Designing a minibinder against a bacterial ester cyclase

An arginine stands out on the strands of our target, a bacterial ester cyclase, bringing a positive charge to a surface rich in hydrophobic side chains. We approach it with a helical minibinder of 88 residues. Every structure and binding outcome here comes from computational prediction, and none is measured.

Here is the target: MSNAQIVLDSIESIWNKGELDRIPEFYTEEFISYQGDHGLFDWPPGRDGLKQVVTTMRTAFPDYLEEPAIVFSEDDLVIVRQAISGTNTGDASFPATGKQMKVVDMMICRLKDGKLHEQWGLTDNYAMLIQLGMLEPLV

And here is the starting binder: MSKKIAEILLYLLYYNALGLLDDDDDEEIYGSGTLAQILKKKGKNPKVKKLIEKKYEELLEKIDDIEEISELIEEVNKAVKKVIEEVK

Folding the sequences together gives this model.
Amino acid sequence: MSNAQIVLDSIESIWNKGELDRIPEFYTEEFISYQGDHGLFDWPPGRDGLKQVVTTMRTAFPDYLEEPAIVFSEDDLVIVRQAISGTNTGDASFPATGKQMKVVDMMICRLKDGKLHEQWGLTDNYAMLIQLGMLEPLV
Amino acid sequence: MSKKIAEILLYLLYYNALGLLDDDDDEEIYGSGTLAQILKKKGKNPKVKKLIEKKYEELLEKIDDIEEISELIEEVNKAVKKVIEEVK
């Protein structure tokens, strides 16, 4: 199975379906996600940290969906640019707003032994917070 | 990381951060912020277009000196910030 397909399968299973018991199938025990310049939330280390973030997002957005659009793979790297969407009908780390969001996400994944080992996340959190009514636009 | 993937990643990171990879229709769906809309409109100005391309070329000239993904992201963000500052 290609590295690109492994990453796409992880998005569908873990993020889109919430199949959290399958995290060890896709992610190394030492998995780390690095925040980009838009890191609004802590991302705790390891598989447990991933489980916490996925749970938070799927609780806030029960219809949470990631839709890959650009996928590129070479060597041990996979680059995904995608849409992330959902309706904020659940309470998580903040009260539900009832509002919809749809934002751009880019992720860079480094695989090790057929599993996600390192990740750099570049979610447009600024756009998300504006759409949820939690931030005012700059202009 | 190979030079090929570094160049592809540089392109995607830079133009994604400027909001210039999205179609006009996708701009409305993605709820692109006011800044992204300003950059799309100002990017039609030939001077702004040349500025954007010039900063991209400057990043390409550095690419052989960038060994880590976190460093590449930092350099792209510096270039994007300068584009935004000079457009304002």

That arginine is the target's Arg81. The binder lays its first and fourth helices on the strands, with a long loop alongside. Changes are always in the binder, and each mutant is built on the best design so far, which we call the reference.

With N16P, I69V and I73V in place, predicted binding falls sharply, and no reliable pose emerges. The binder's Asn16 had hydrogen-bonded to target Arg81, while its two isoleucines covered target Leu77, Ile108, Trp120 and Leu122. Proline probably disturbs the first helix, and valines have less reach.

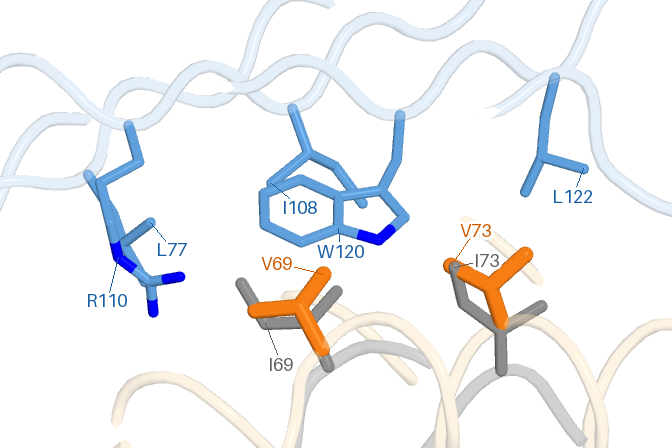
I69V and I73V near target Leu77, Ile108, Trp120 and Leu122, with old side chains gray, new ones orange and target residues blue. The close-ups each come from a single predicted structure, whose polar contacts are dashed; the text goes by what most predictions agree on, which may be fewer bonds.

The predicted affinity conferred by I8V, L9Q, L12F and N16T trails the reference badly, with no dependable pose. Glutamine puts a polar group where leucine met target Ile79 and Ile108, and threonine may not reach target Arg81. We cannot separate these from the other changes.

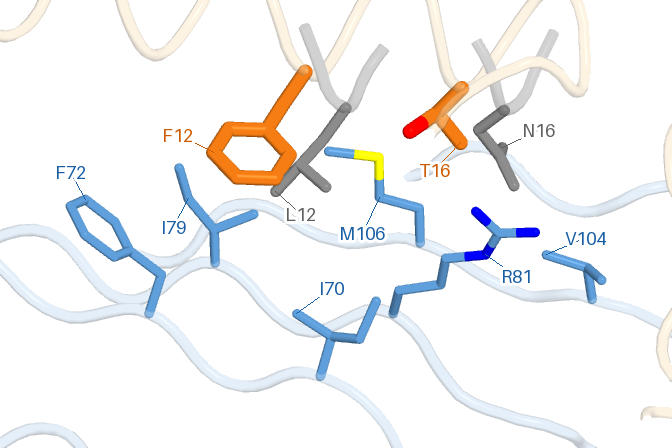
L12F and N16T near target Ile79, Arg81 and Met106.

The mutant carrying M1K, K4Y, L13V and D22G is modelled as about as effective a binder as the reference. Salt bridges to target Glu74 and Arg81 disappear, and residue 13 moves from target Met106 to Leu122. Those bridges seem dispensable in this combination. We keep the starting design.

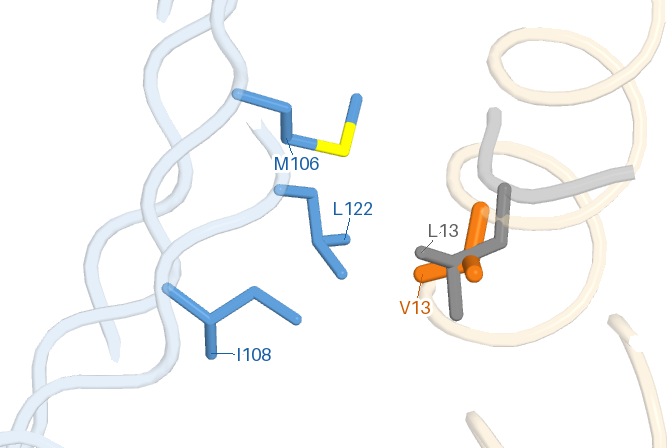
L13V near target Met106, Ile108 and Leu122.

With I8L, Y30N and I69G, computed binding drops steeply, and the placement becomes uncertain. The binder's Tyr30 had rested on target Ala83, Lys102 and Val104. Asparagine offers far less surface, and glycine at 69 offers target Trp120 no side chain at all, so lost packing is a likely cause.

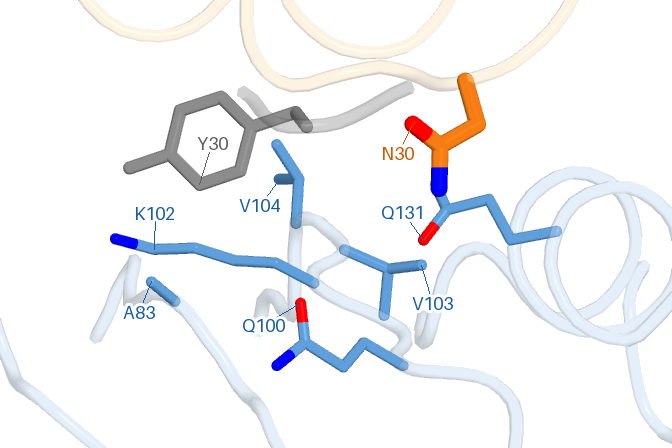
Y30N, laid onto the earlier design's pose, near target Ala83, Lys102 and Val104.

The expected affinity with K4R, I8V, G31H and S32P exceeds that of the reference. The binder's Arg4 keeps the salt bridge to target Glu74 and joins Val8 against target Phe72. In the loop, His31 trades a backbone hydrogen bond to target Gln131 for one to Asp124 and contact with Val104, while Pro32 settles against target Gln131. The broader contact plausibly helps, though no single change can take the credit. This becomes our reference.

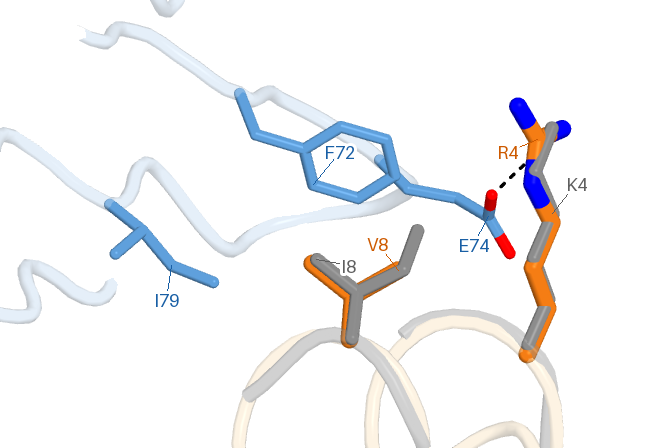
K4R and I8V near target Phe72, Glu74 and Ile79.

As a variant of this new reference, the mutant with R4K, V8I, E28D and H31Y is a weaker predicted binder. Lysine keeps target Glu74 but loses Phe72. The shorter Asp28 gives up a salt bridge to target Lys102, and Tyr31 touches target Asp124 without histidine's hydrogen bond. These losses may add up.

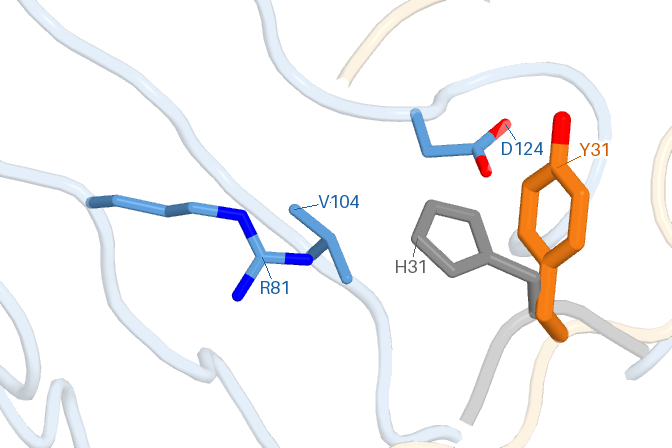
H31Y near target Arg81, Val104 and Asp124.

With I5A, N16S and E28D in place, predicted binding falls. Alanine only grazes target Phe72, Glu74 and Leu77, where isoleucine sat snugly. Serine keeps the hydrogen bond to target Arg81 but leaves Met106, and the bridge to target Lys102 fades. All three side chains shrink, and we cannot tell which matters.

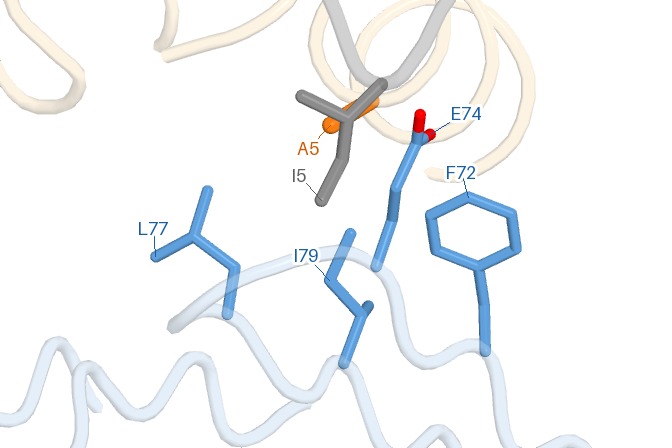
I5A near target Phe72, Glu74 and Leu77.

The modelled affinity conferred by I5Y, E28N, P32Y and I38L lies far below the reference. Tyr5 actually extends its packing to target Ile79, but the binder's other changed positions lose their hold on target Lys102, Gln131 and Val139. Extra contact in one place evidently does not guarantee a better design.

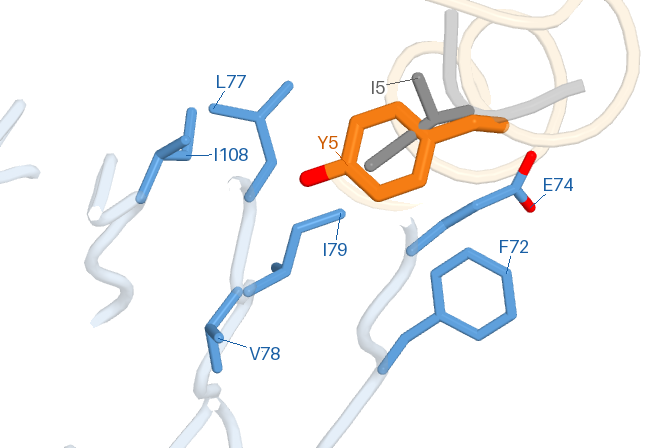
I5Y near target Phe72, Glu74, Leu77 and Ile79.

The mutant with I5L, L13I and E28Q is expected to bind about as well as the reference, which we keep. Leu5 holds only target Leu77, and Ile13 exchanges target Met106 for Ile108 while retaining Leu122. Notice that the bridge to target Lys102 goes here too, so its loss alone is a poor explanation for the earlier declines.

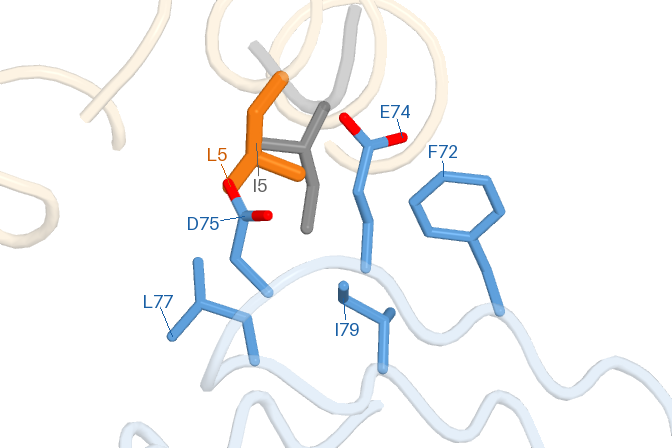
I5L near target Phe72, Glu74 and Leu77.

With I5V, N16D and S70L, predicted binding plunges, leaving no trustworthy pose. Leucine cannot make the hydrogen bond that the binder's Ser70 made to target Trp120. Aspartate might seem a natural partner for target Arg81, but it would also bring charge close to the hydrophobic Met106.

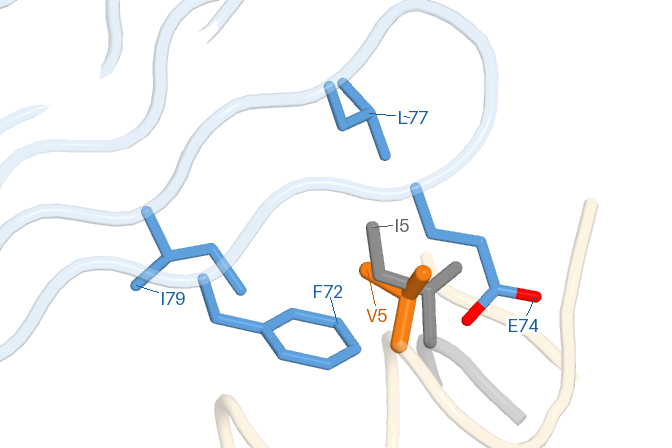
I5V near target Phe72, Glu74 and Leu77.

The computed affinity with L13E, T34S and S70W falls well short of the reference, and the pose is unresolved. Glutamate puts a charge where leucine lay on target Met106 and Leu122, and a tryptophan at 70 could crowd the target's own Trp120. The binder's Thr34 had hardly any contact to lose.

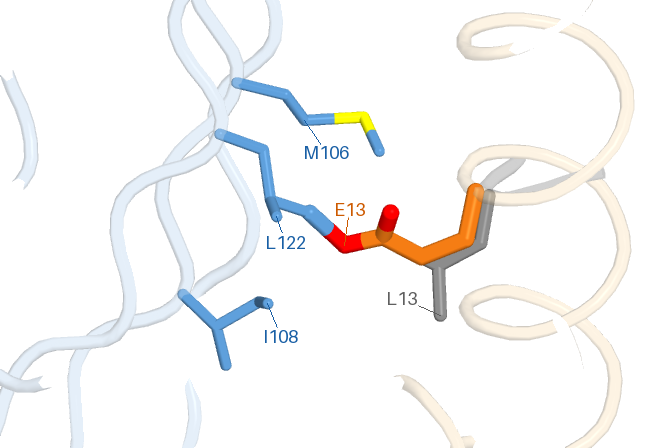
L13E near target Met106, Ile108 and Leu122.

The mutant with N16D, T34F and I69N is modelled as a much weaker binder, with no settled placement. Asparagine at 69 brings a polar amide to the hydrophobic patch of target Leu77, Ile108 and Trp120. That seems a poor match, though the charge at 16 or the bulk at 34 may contribute.

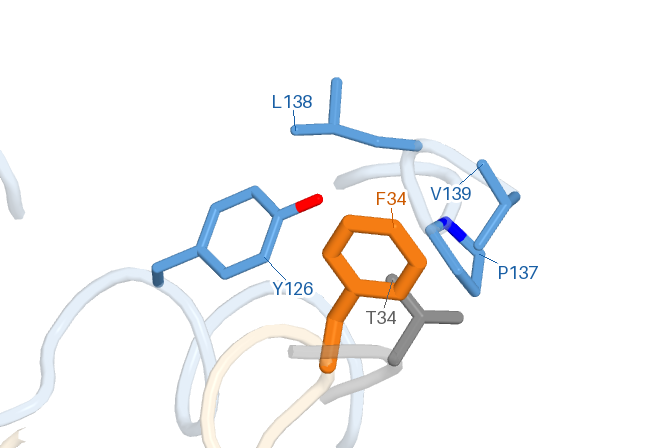
T34F, laid onto the earlier design's pose, near target Tyr126, Pro137 and Val139.

With S2V, L12D, H31S and I73R in place, expected binding collapses, and no convincing pose remains. Charges replace the binder's hydrophobic contacts with target Met106, Trp120 and Leu122, which is probably costly. The side chains that hydrogen-bonded to target Glu74 and Asp124 are replaced as well.

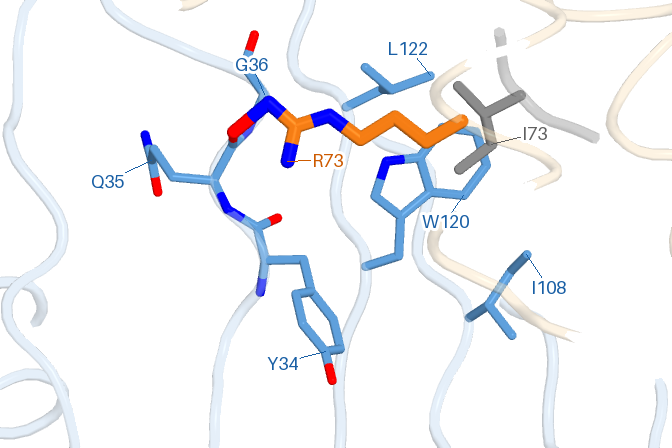
I73R near target Ile108, Trp120 and Leu122.

The predicted affinity conferred by L12P, L13I and I29T trails the reference by a wide margin. Pro12 scarcely meets target Met106, Ile13 touches only target Ile108, and Thr29 leaves target Val104 for Lys102 and Gln131. Since L13I was tolerated earlier, suspicion falls on the proline within the helix or the more polar loop residue.

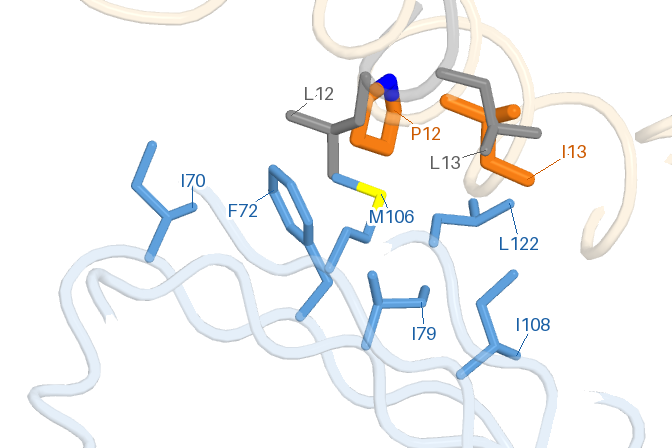
L13I and L12P near target Met106, Ile108 and Leu122.

The mutant with N16L, I38V and I69T is a far weaker predicted binder, without a reliable pose. Leucine cannot hydrogen-bond to target Arg81, and threonine is smaller and more polar than the isoleucine that lay against target Trp120. Either could be responsible.

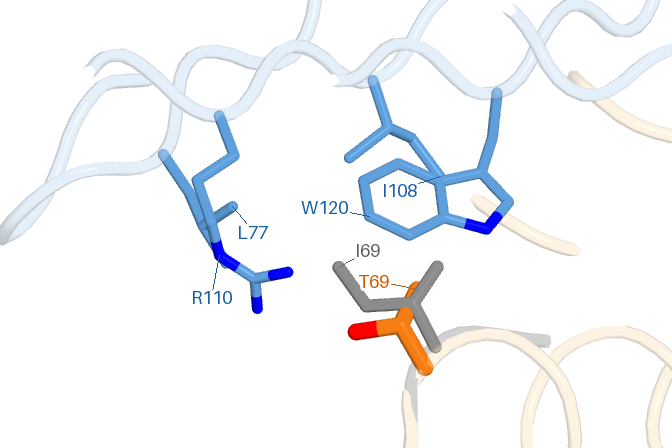
I69T, laid onto the earlier design's pose, near target Leu77, Ile108 and Trp120.

With L12F, L13K, I29A and H31K, modelled binding falls a long way, and the placement is again uncertain. Lysine at 13 sets a charge against target Met106 and Leu122, as glutamate did, suggesting that neither sign suits this spot. Both replaced loop residues had also packed on target Val104.

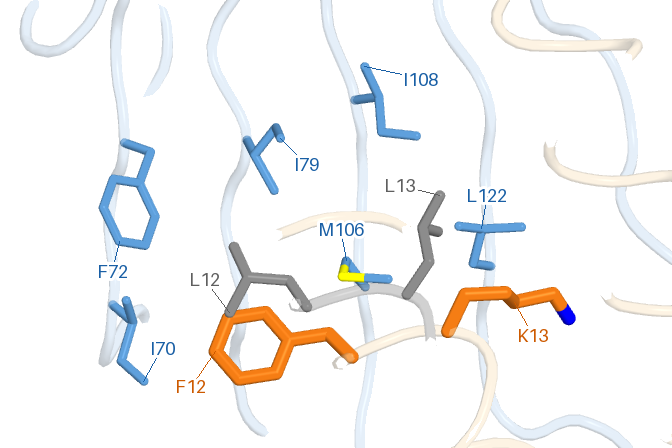
L12F and L13K near target Ile79, Met106 and Leu122.

The predicted affinity conferred by I5A, T34S and L35P exceeds that of the reference. Ala5 touches only target Glu74, and neither Ser34 nor Pro35 makes steady contact, so local contacts do not explain the gain. But the pose shifts: the binder's Met1 meets target Leu77, its Leu21 meets Ile70, and its Glu28 forms a backbone hydrogen bond to Gln131. Proline may reshape the start of the second helix. I5A also appeared in a weaker mutant, so its effect may depend on its company. We carry all three changes forward.

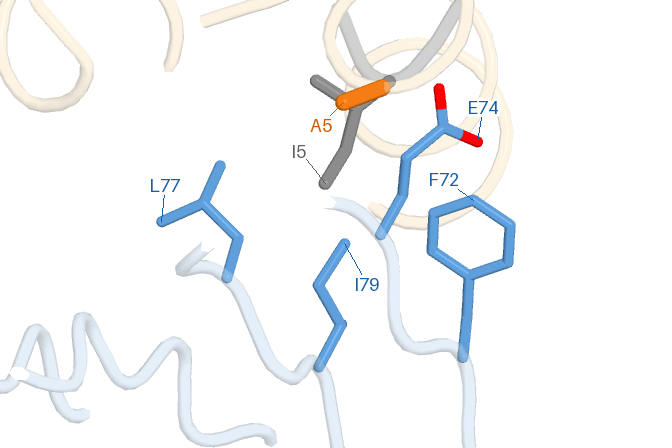
I5A near target Phe72, Glu74 and Leu77.

That mutant is our best overall, predicted to bind far better than the start and with a confidently modelled interface. It carries K4R, I5A, I8V, G31H, S32P, T34S and L35P.

Here is its sequence: MSKRAAEVLLYLLYYNALGLLDDDDDEEIYHPGSPAQILKKKGKNPKVKKLIEKKYEELLEKIDDIEEISELIEEVNKAVKKVIEEVK

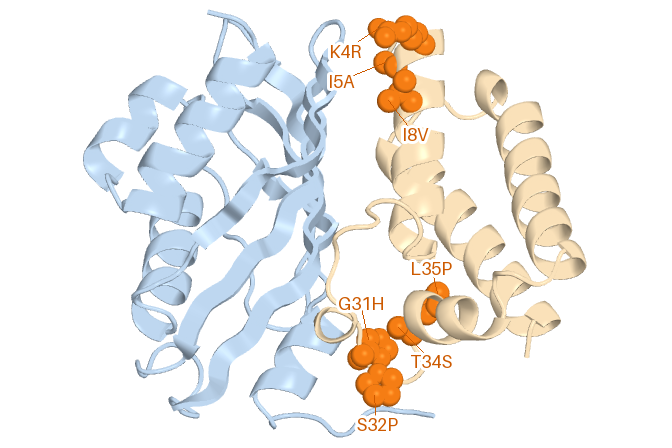
The final complex, with the target pale blue, the binder pale orange and side chains that differ from the start as orange spheres.

So what does this target want? Remembering that changes always came in groups, the predictions favor aliphatic side chains across its strands: binder Val8 on Phe72, Leu9 and Leu12 on Ile79, and Ile69 and Ile73 over Leu77, Ile108, Trp120 and Leu122. Around these, they favor matched polar partners: binder Arg4 and Ser2 for Glu74, Ser70 for Trp120, and Asn16, Asp25 and Tyr30 for Arg81.

In the loop, the favored arrangement has binder Ile29 and Tyr30 packing on target Val104, His31 against Tyr126, Ala127 and Ile130, and Pro32 against Pro137. Binder position 5 can be small, and position 13 tolerates valine or isoleucine in some combinations. The predictions argue against charges at binder positions 12, 13 and 73, proline inside the first helix, bulk at 70, smaller or polar residues at 69, and replacing Asn16.